# A Nanobody Against a Strand Edge and a Charged Helical Face

How does one small protein satisfy two very different surfaces? Our target, a peptidase M41 domain-containing protein from Gordonia, presents a strand whose backbone offers hydrogen bonds. Beside it lies a helical face where nonpolar patches alternate with acidic and basic side chains. Every structure and binding outcome here comes from computation, with no experiment behind it.

Here is the target: MTTTHTVDRAQLAVAVHEAAHAVAGFVHGREIERVRLIDGDPEHAGACEFGHHPGGVPPVAVYAGTAAELRFSLGRRPTAHDVSARLAVHRDDRAMVASAGPYDLDHARGLVDRTWPAICELAAQLYGFAEVGPGDVLRALRVPSGARADACLADLRAGRRELAAREAHRMS

And here is the starting nanobody: QVQLQESGGGLVQAGGSLRLSCAVSGIAASELFIYWYRQAPGKQRELVAIIYISGRTNYADSAKGRFTISRDNTKNTVYLQMDNLKPEDTAVYYCNALTEDHEYWGQGTQVTVSS

Predicted complex (target, then binder):
């Protein structure tokens, strides 16, 4: 006998947001220390922790979190206006992109589209395990080991690479 | 009316193998994130493995190298192959599935590993 529960959409939305931070930060040269959901913290429902970097958190990673969360909430790709409007009321994220330009926003929306399967996999892992590490991000993005890793990441940044939603298989 | 039905549990000697099945009805298994959890007596429930919509998988450290989660789309069934079983693997194993709106749990199947 199957037991059914309504999914906690607020928690899943946080998971999507944090997964997208991790993906975009990693693709843009940040080291992932830990991504987690935080139970019982009224101010912080999740955290994506990067290693130290003199450039801080890149604006594209901040935009990617909001863009991915909106895609989940809206059930469609968000427009640049959708993202900008959401950021206007989200003080912490808005401050982190205060000096960013419209290129960073468009870039983040495109990256979220190209990496959406990885974002969804990491969000499902966060929802189940409450934690994601750097190895998980590598696997979700299908980054090869060794010398080809840097080229793979550069292709994601440049728009030359897009992840497939599922493995190819014979259907019907 | 999504349904999950687990099967394949039982008694096995240490070092042995079992394959658990989670038969899915009401939706294609390939449209779900599907998890295996387990709960031993007196312990909290722990996640063992996940299979993503893409077919990719992830495992808890306790399961890596010994357990394999897989999906057969023609049978609409997700499996947990458990090899080199140890007494500490003794638990009730649950199939769990996630959509954007709903979370589904099977009834559980008992796995007992004797030394």

Numbering runs sequentially along each chain, without an antibody scheme. At the outset, the binder's CDR3 and adjoining framework pair with the target backbone at T3, H5 and V7, while CDR1 and CDR2 cover the target helix from C120 to F129. Each variant is made from the current lead, the best design so far, and compared with it.

## The helical face and its borders

We first alter the binder by I53L/L98H, and its predicted grip loosens. In CDR2, I53 only grazes target R166, whereas L98 in CDR3 rests against target V7 and Y127. The variant cannot be placed reliably, so its contacts are unknown. A polar histidine plausibly suits that nonpolar spot poorly, but we cannot separate the two changes.

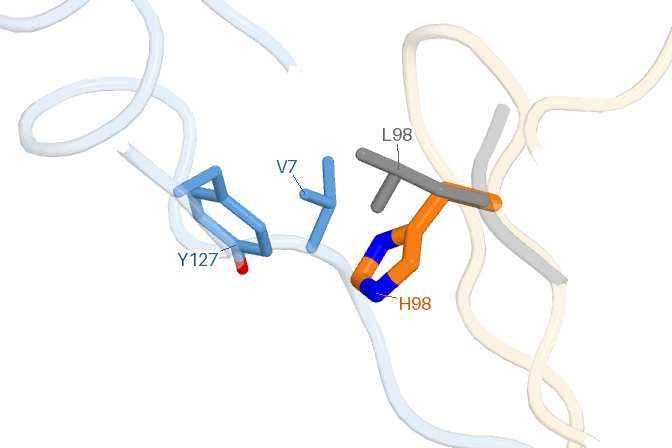
L98H near target V7 and Y127, with the variant laid onto the earlier pose, the old side chain gray, the new one orange and target residues blue. In every panel, a dashed line is a polar contact in that particular model; a bond that most other predictions lack is treated as absent in the text.

Swapped into the current lead, Y35V impairs modelled binding. This CDR1 tyrosine hydrogen-bonds to the backbone of target A124 and lies against G128. With valine, no dependable arrangement emerges. Valine is much shorter and has no hydroxyl, so it probably can replace neither interaction.

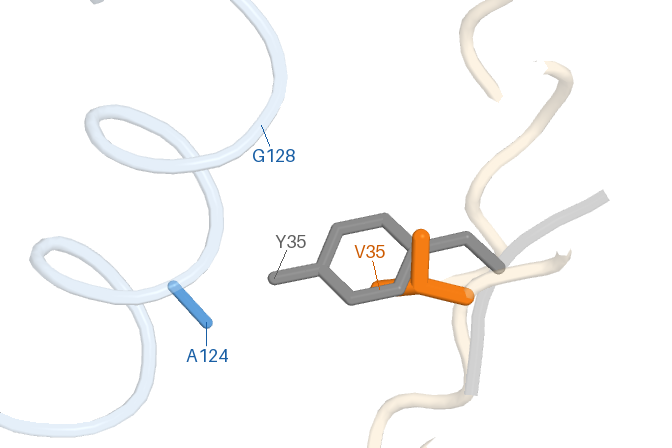
Y35V beside target A124 and G128.

With R56L introduced, predicted affinity holds about steady. The CDR2 arginine only brushes target E121 and R139, and the leucine settles against target R142. Binder S54 gains a hydrogen bond to R142, while binder Y52 and L98 lose their packing on target A124 and V7, respectively. These seem to cancel, and we keep the starting design.

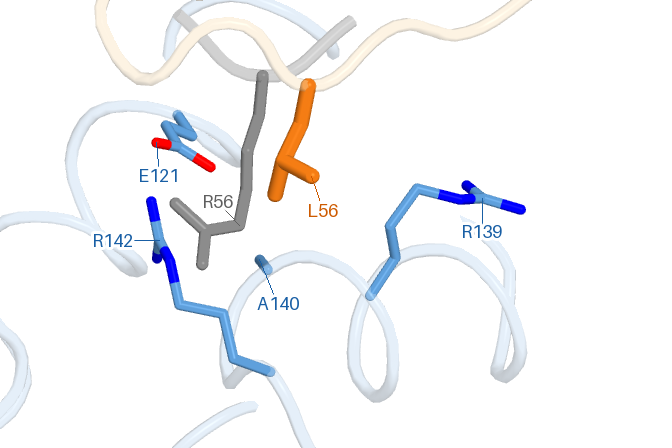
R56L among target E121, R139, A140 and R142.

## Along the strand edge

The computed verdict on I50Q/Y104I is a loss of binding. In CDR2, I50 covers target A124 and F129, and in CDR3, Y104 lies on target T4. The variant's position is uncertain. Putting an amide on a nonpolar patch could be costly, as could taking a broad ring off the strand.

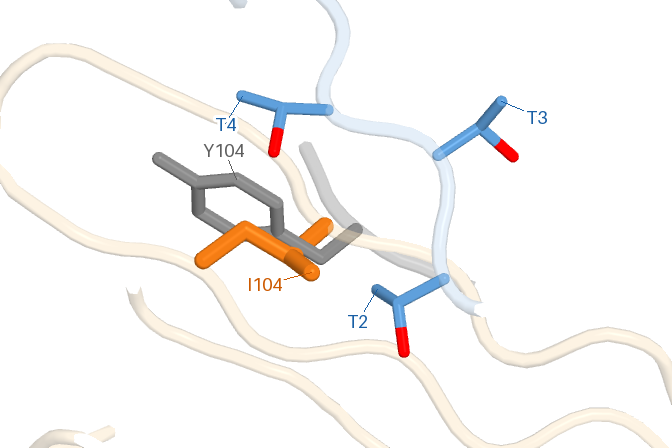
Y104I alongside target T2, T3 and T4.

Compared with the current lead, H102R produces roughly equivalent predicted binding. This CDR3 position trades packing on target T4 for a hydrogen bond to T6. Elsewhere, binder R56 bonds to the backbone of target R139, and binder I50 leaves target A124. The exchange looks even, and the change is not kept.

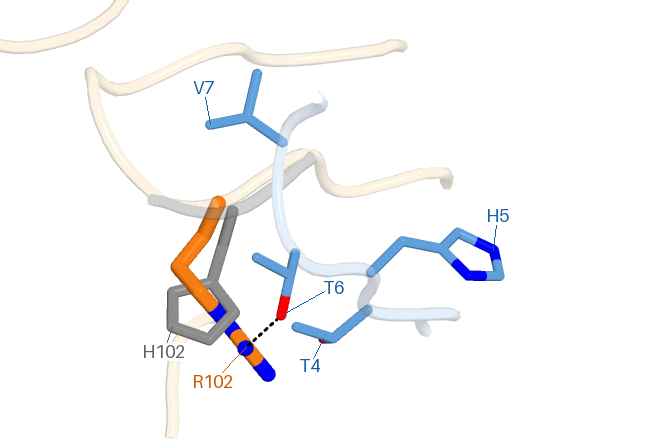
H102R beside target T4, H5, T6 and V7.

## CDR2 and the charged patch

After N58S, modelled binding moves sharply upward. The CDR2 asparagine hydrogen-bonds to target Q125, yet the serine hardly reaches Q125 or F129. Meanwhile, binder R56 gains a bond to the backbone of target R139, and binder I50 comes off target A124. We just saw those same shifts bring no benefit, so the contacts do not explain this gain. Perhaps a smaller side chain lets the loop sit more comfortably. This variant becomes the current lead.

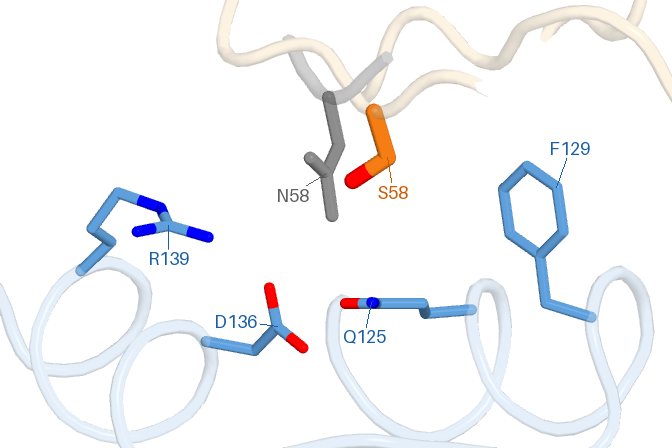
N58S with target Q125, F129, D136 and R139.

Next the binder is altered by A28P/R56S, and its predicted grip tightens. Position 28 in CDR1 makes no lasting target contact before or after. In the N58S background, R56 forms a salt bridge with target E121 and bonds to the backbone of R139, but also holds its positive charge close to that arginine.

Serine gives up those bonds and still touches R139. Binder Y52 now reaches R139 too, while binder S58 hydrogen-bonds to it and meets target F129. Relief of crowding and repulsion is a reasonable reading, although proline may contribute by stiffening CDR1. We carry both changes forward.

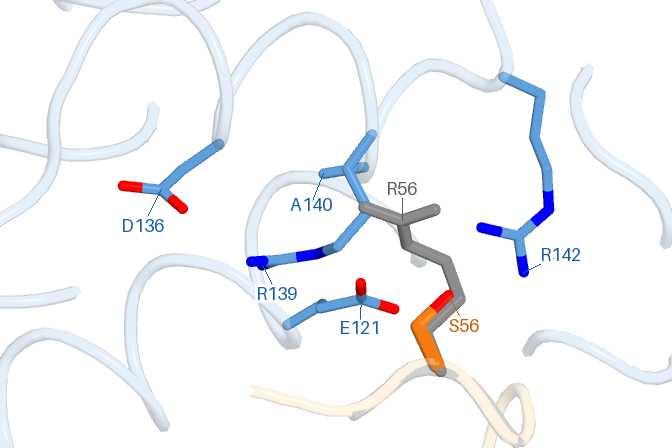
R56S among target E121, D136, R139, A140 and R142.

Placed in the current lead, S56R/S58N severely impairs predicted binding. Arginine recovers its bonds to target E121 and the R139 backbone, but sits near the like charge of R142. Asparagine bonds to target Q125 in place of serine's contacts with F129 and R139. Binder Y52 also loses R139, though binder E100 picks up target F72. This is simply the starting sequence plus A28P, so the proline cannot stand in for the serines.

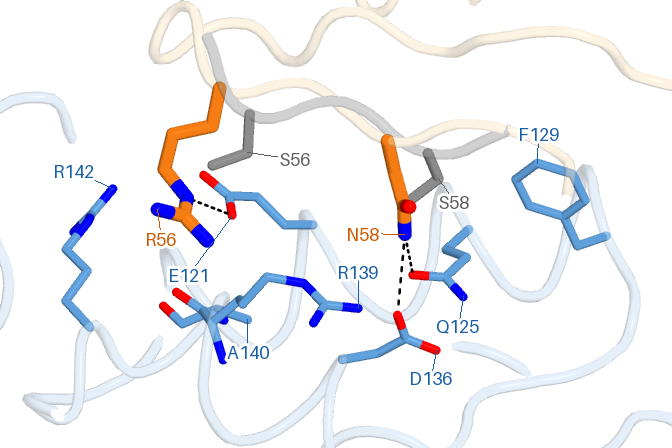
S56R/S58N with target E121, Q125, F129, R139 and R142.

## Where CDR1 and CDR3 meet the target

With Y35P introduced, computed affinity falls steeply. The tyrosine that engages target A124 and G128 is gone again, and again there is no trustworthy placement. Proline lacks both the reach and the hydroxyl, and may also disturb the binder's own strand.

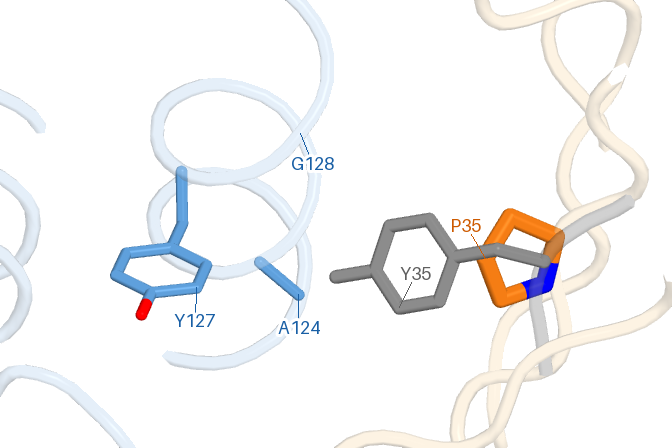
Y35P near target A124, Y127 and G128.

The prediction for S58T/E100P is a loss of binding. Threonine leans on target Q125 and F129 but lacks serine's hydrogen bond to R139. In CDR3, proline keeps the backbone bond to target R9 and adds contact with M171. The missing R139 bond is one suspect and a constrained CDR3 is another.

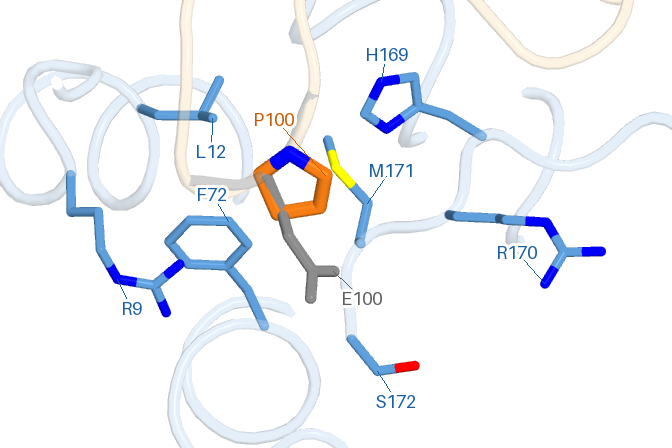
E100P with target R9, L12, F72 and M171.

Against the current lead, D101H produces much looser modelled binding. This CDR3 aspartate pairs its backbone with target V7 and forms a salt bridge with R9. Histidine manages a hydrogen bond to R9, but the charge pairing and backbone bond disappear, and binder A60 loses target F129. Aspartate appears to fasten this end of the strand pairing.

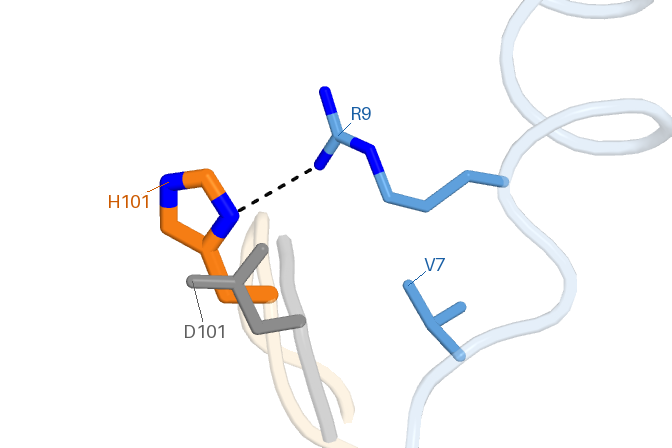
D101H beside target V7 and R9.

## The middle of the helix

After I50S/Y52W, predicted binding moves far downward. In the current lead's CDR2, I50 touches target F129, while Y52 spans target E121, A124, Q125 and R139 and hydrogen-bonds to Q125. The variant has no well-defined binding position. Serine may leave a nonpolar patch uncovered, and tryptophan may be too bulky for the tyrosine's place; either could be responsible.

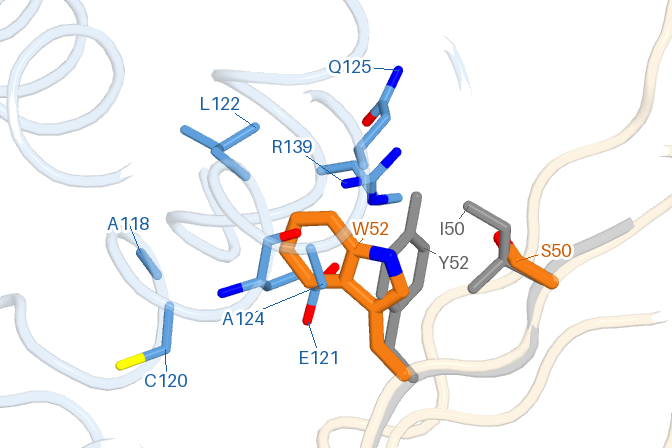
I50S/Y52W laid onto the earlier pose, near target E121, A124, Q125 and R139.

When we alter the binder by F33N, its expected grip loosens greatly. The CDR1 phenylalanine spreads across target C120, E121, A124 and M171, whereas asparagine retains only A124. Binder S58 also loses its bond to target R139. Since this is a single change, we can reasonably infer that the helix favors a broad nonpolar surface here.

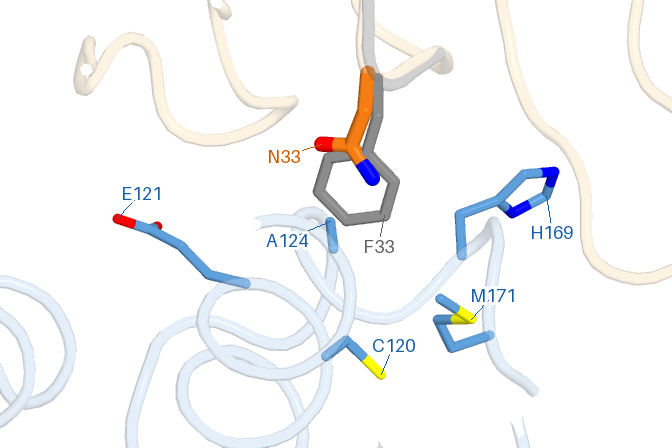
F33N with target C120, E121, A124, H169 and M171.

## The CDR3 loop

Swapped into the current lead, E100P/H102Y badly impairs computed binding. The binder shifts on the target. Position 100 gives up its backbone bond to target R9 and lodges among V16, F72, W116, C120 and A123, while position 102 moves from target T4 to H169.

Binder Y94 and D101 find new partners in target H5 and W116, respectively. But binder L4 loses its bond to target T2, S54 its bond to target E121, and Y52 its packing on target A124. The new contacts apparently do not repay the disruption.

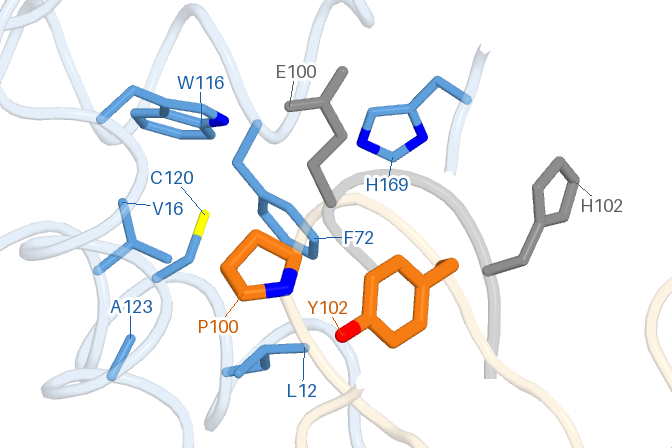
E100P/H102Y with the old binder laid onto the new pose, near target V16, F72, W116, C120, A123 and H169.

With H102Y introduced alone, predicted affinity rises. Histidine covers target T4, while tyrosine covers both T4 and T6, although binder S58 slips off target F129. Alternate residues of a strand point the same way, so the larger ring can plausibly lie across both threonines. This also suggests that the previous loss comes from E100P, by itself or in combination. H102Y joins the current lead.

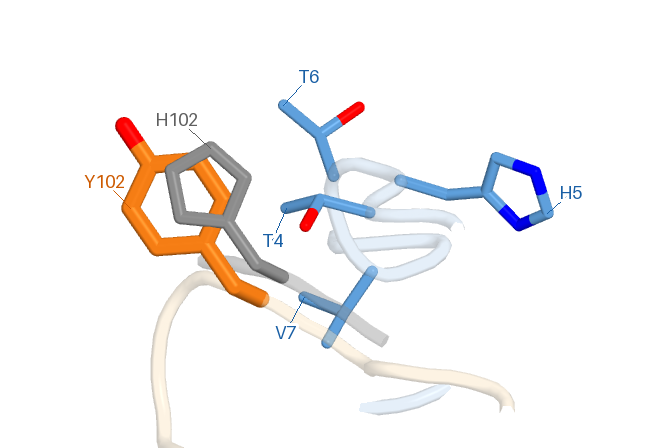
H102Y alongside target T4, H5, T6 and V7.

## Polar contacts in CDR2 and CDR3

The modelled result for S58A/E103N is a large loss of binding. Binder S58 hydrogen-bonds to target R139. Binder E103 pairs with the backbone of target H5, lies against V7 and Y127, and hydrogen-bonds to Y127. No convincing complex emerges for the variant. Alanine has no hydroxyl and asparagine may fall short of Y127, so both regions could suffer.

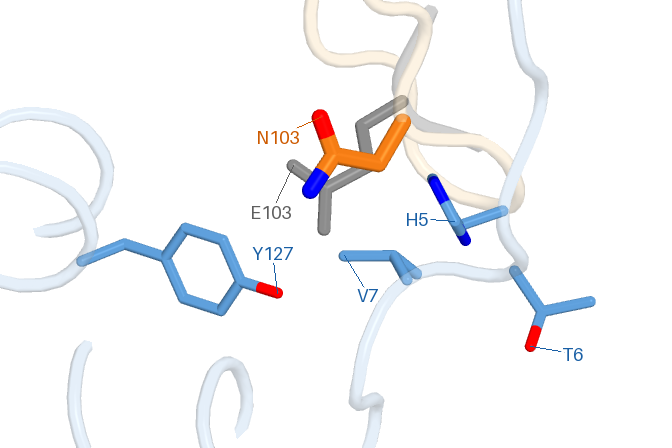
E103N near target H5, T6, V7 and Y127.

Compared with the current lead, S56D produces looser predicted binding. Aspartate keeps serine's contact with target R139 and forms salt bridges with R142 and R170. However, it also approaches the negative charge of target E121, and binder S58 loses its bond to R139. In this mixed patch, a charge of either sign seems to bring repulsion along with attraction. We keep the serine.

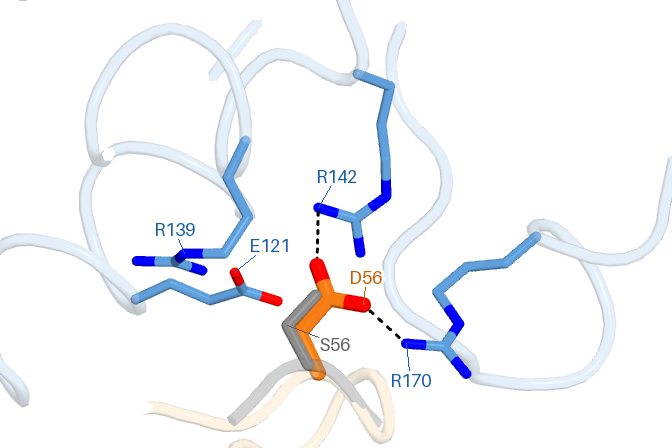
S56D among target E121, R139, R142 and R170.

## The whole interface

The best design overall carries A28P/R56S/N58S/H102Y. It is predicted to bind far better than the starting nanobody, and its interface is modelled with confidence.

Its sequence is: QVQLQESGGGLVQAGGSLRLSCAVSGIPASELFIYWYRQAPGKQRELVAIIYISGSTSYADSAKGRFTISRDNTKNTVYLQMDNLKPEDTAVYYCNALTEDYEYWGQGTQVTVSS

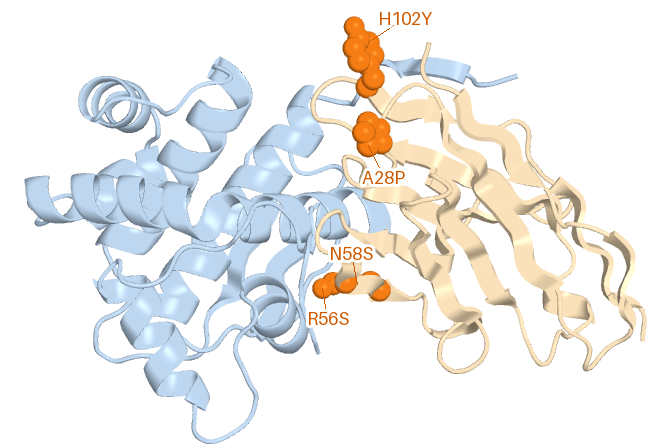
The final complex, with the target pale blue, the binder pale orange and the side chains of A28P/R56S/N58S/H102Y as orange spheres.

So what does this target want? Along its strand, the predictions favor backbone pairing through binder D101, E103 and W105. They favor aspartate at 101 to meet target R9, and tyrosine at 102 to cover target T4 and T6. On the helix, they favor aromatic side chains, with binder F33 providing breadth and Y35 reaching the target backbone. Nonpolar I50 and L98, aromatic Y52 and Y104, and the long E103 side chain also look worth keeping in the binder, though each is tested only in a paired change.

Near target E121, R139 and R142, the predictions favor small, neutral, polar side chains at binder positions 56 and 58, with the clearest evidence for serine at 58. They argue against a charge at 56, against shrinking the aromatics at 33 and 35, and, less directly, against proline at 100. On this surface, an added salt bridge or hydrogen bond has to be weighed against the neighboring charges and the contacts it displaces.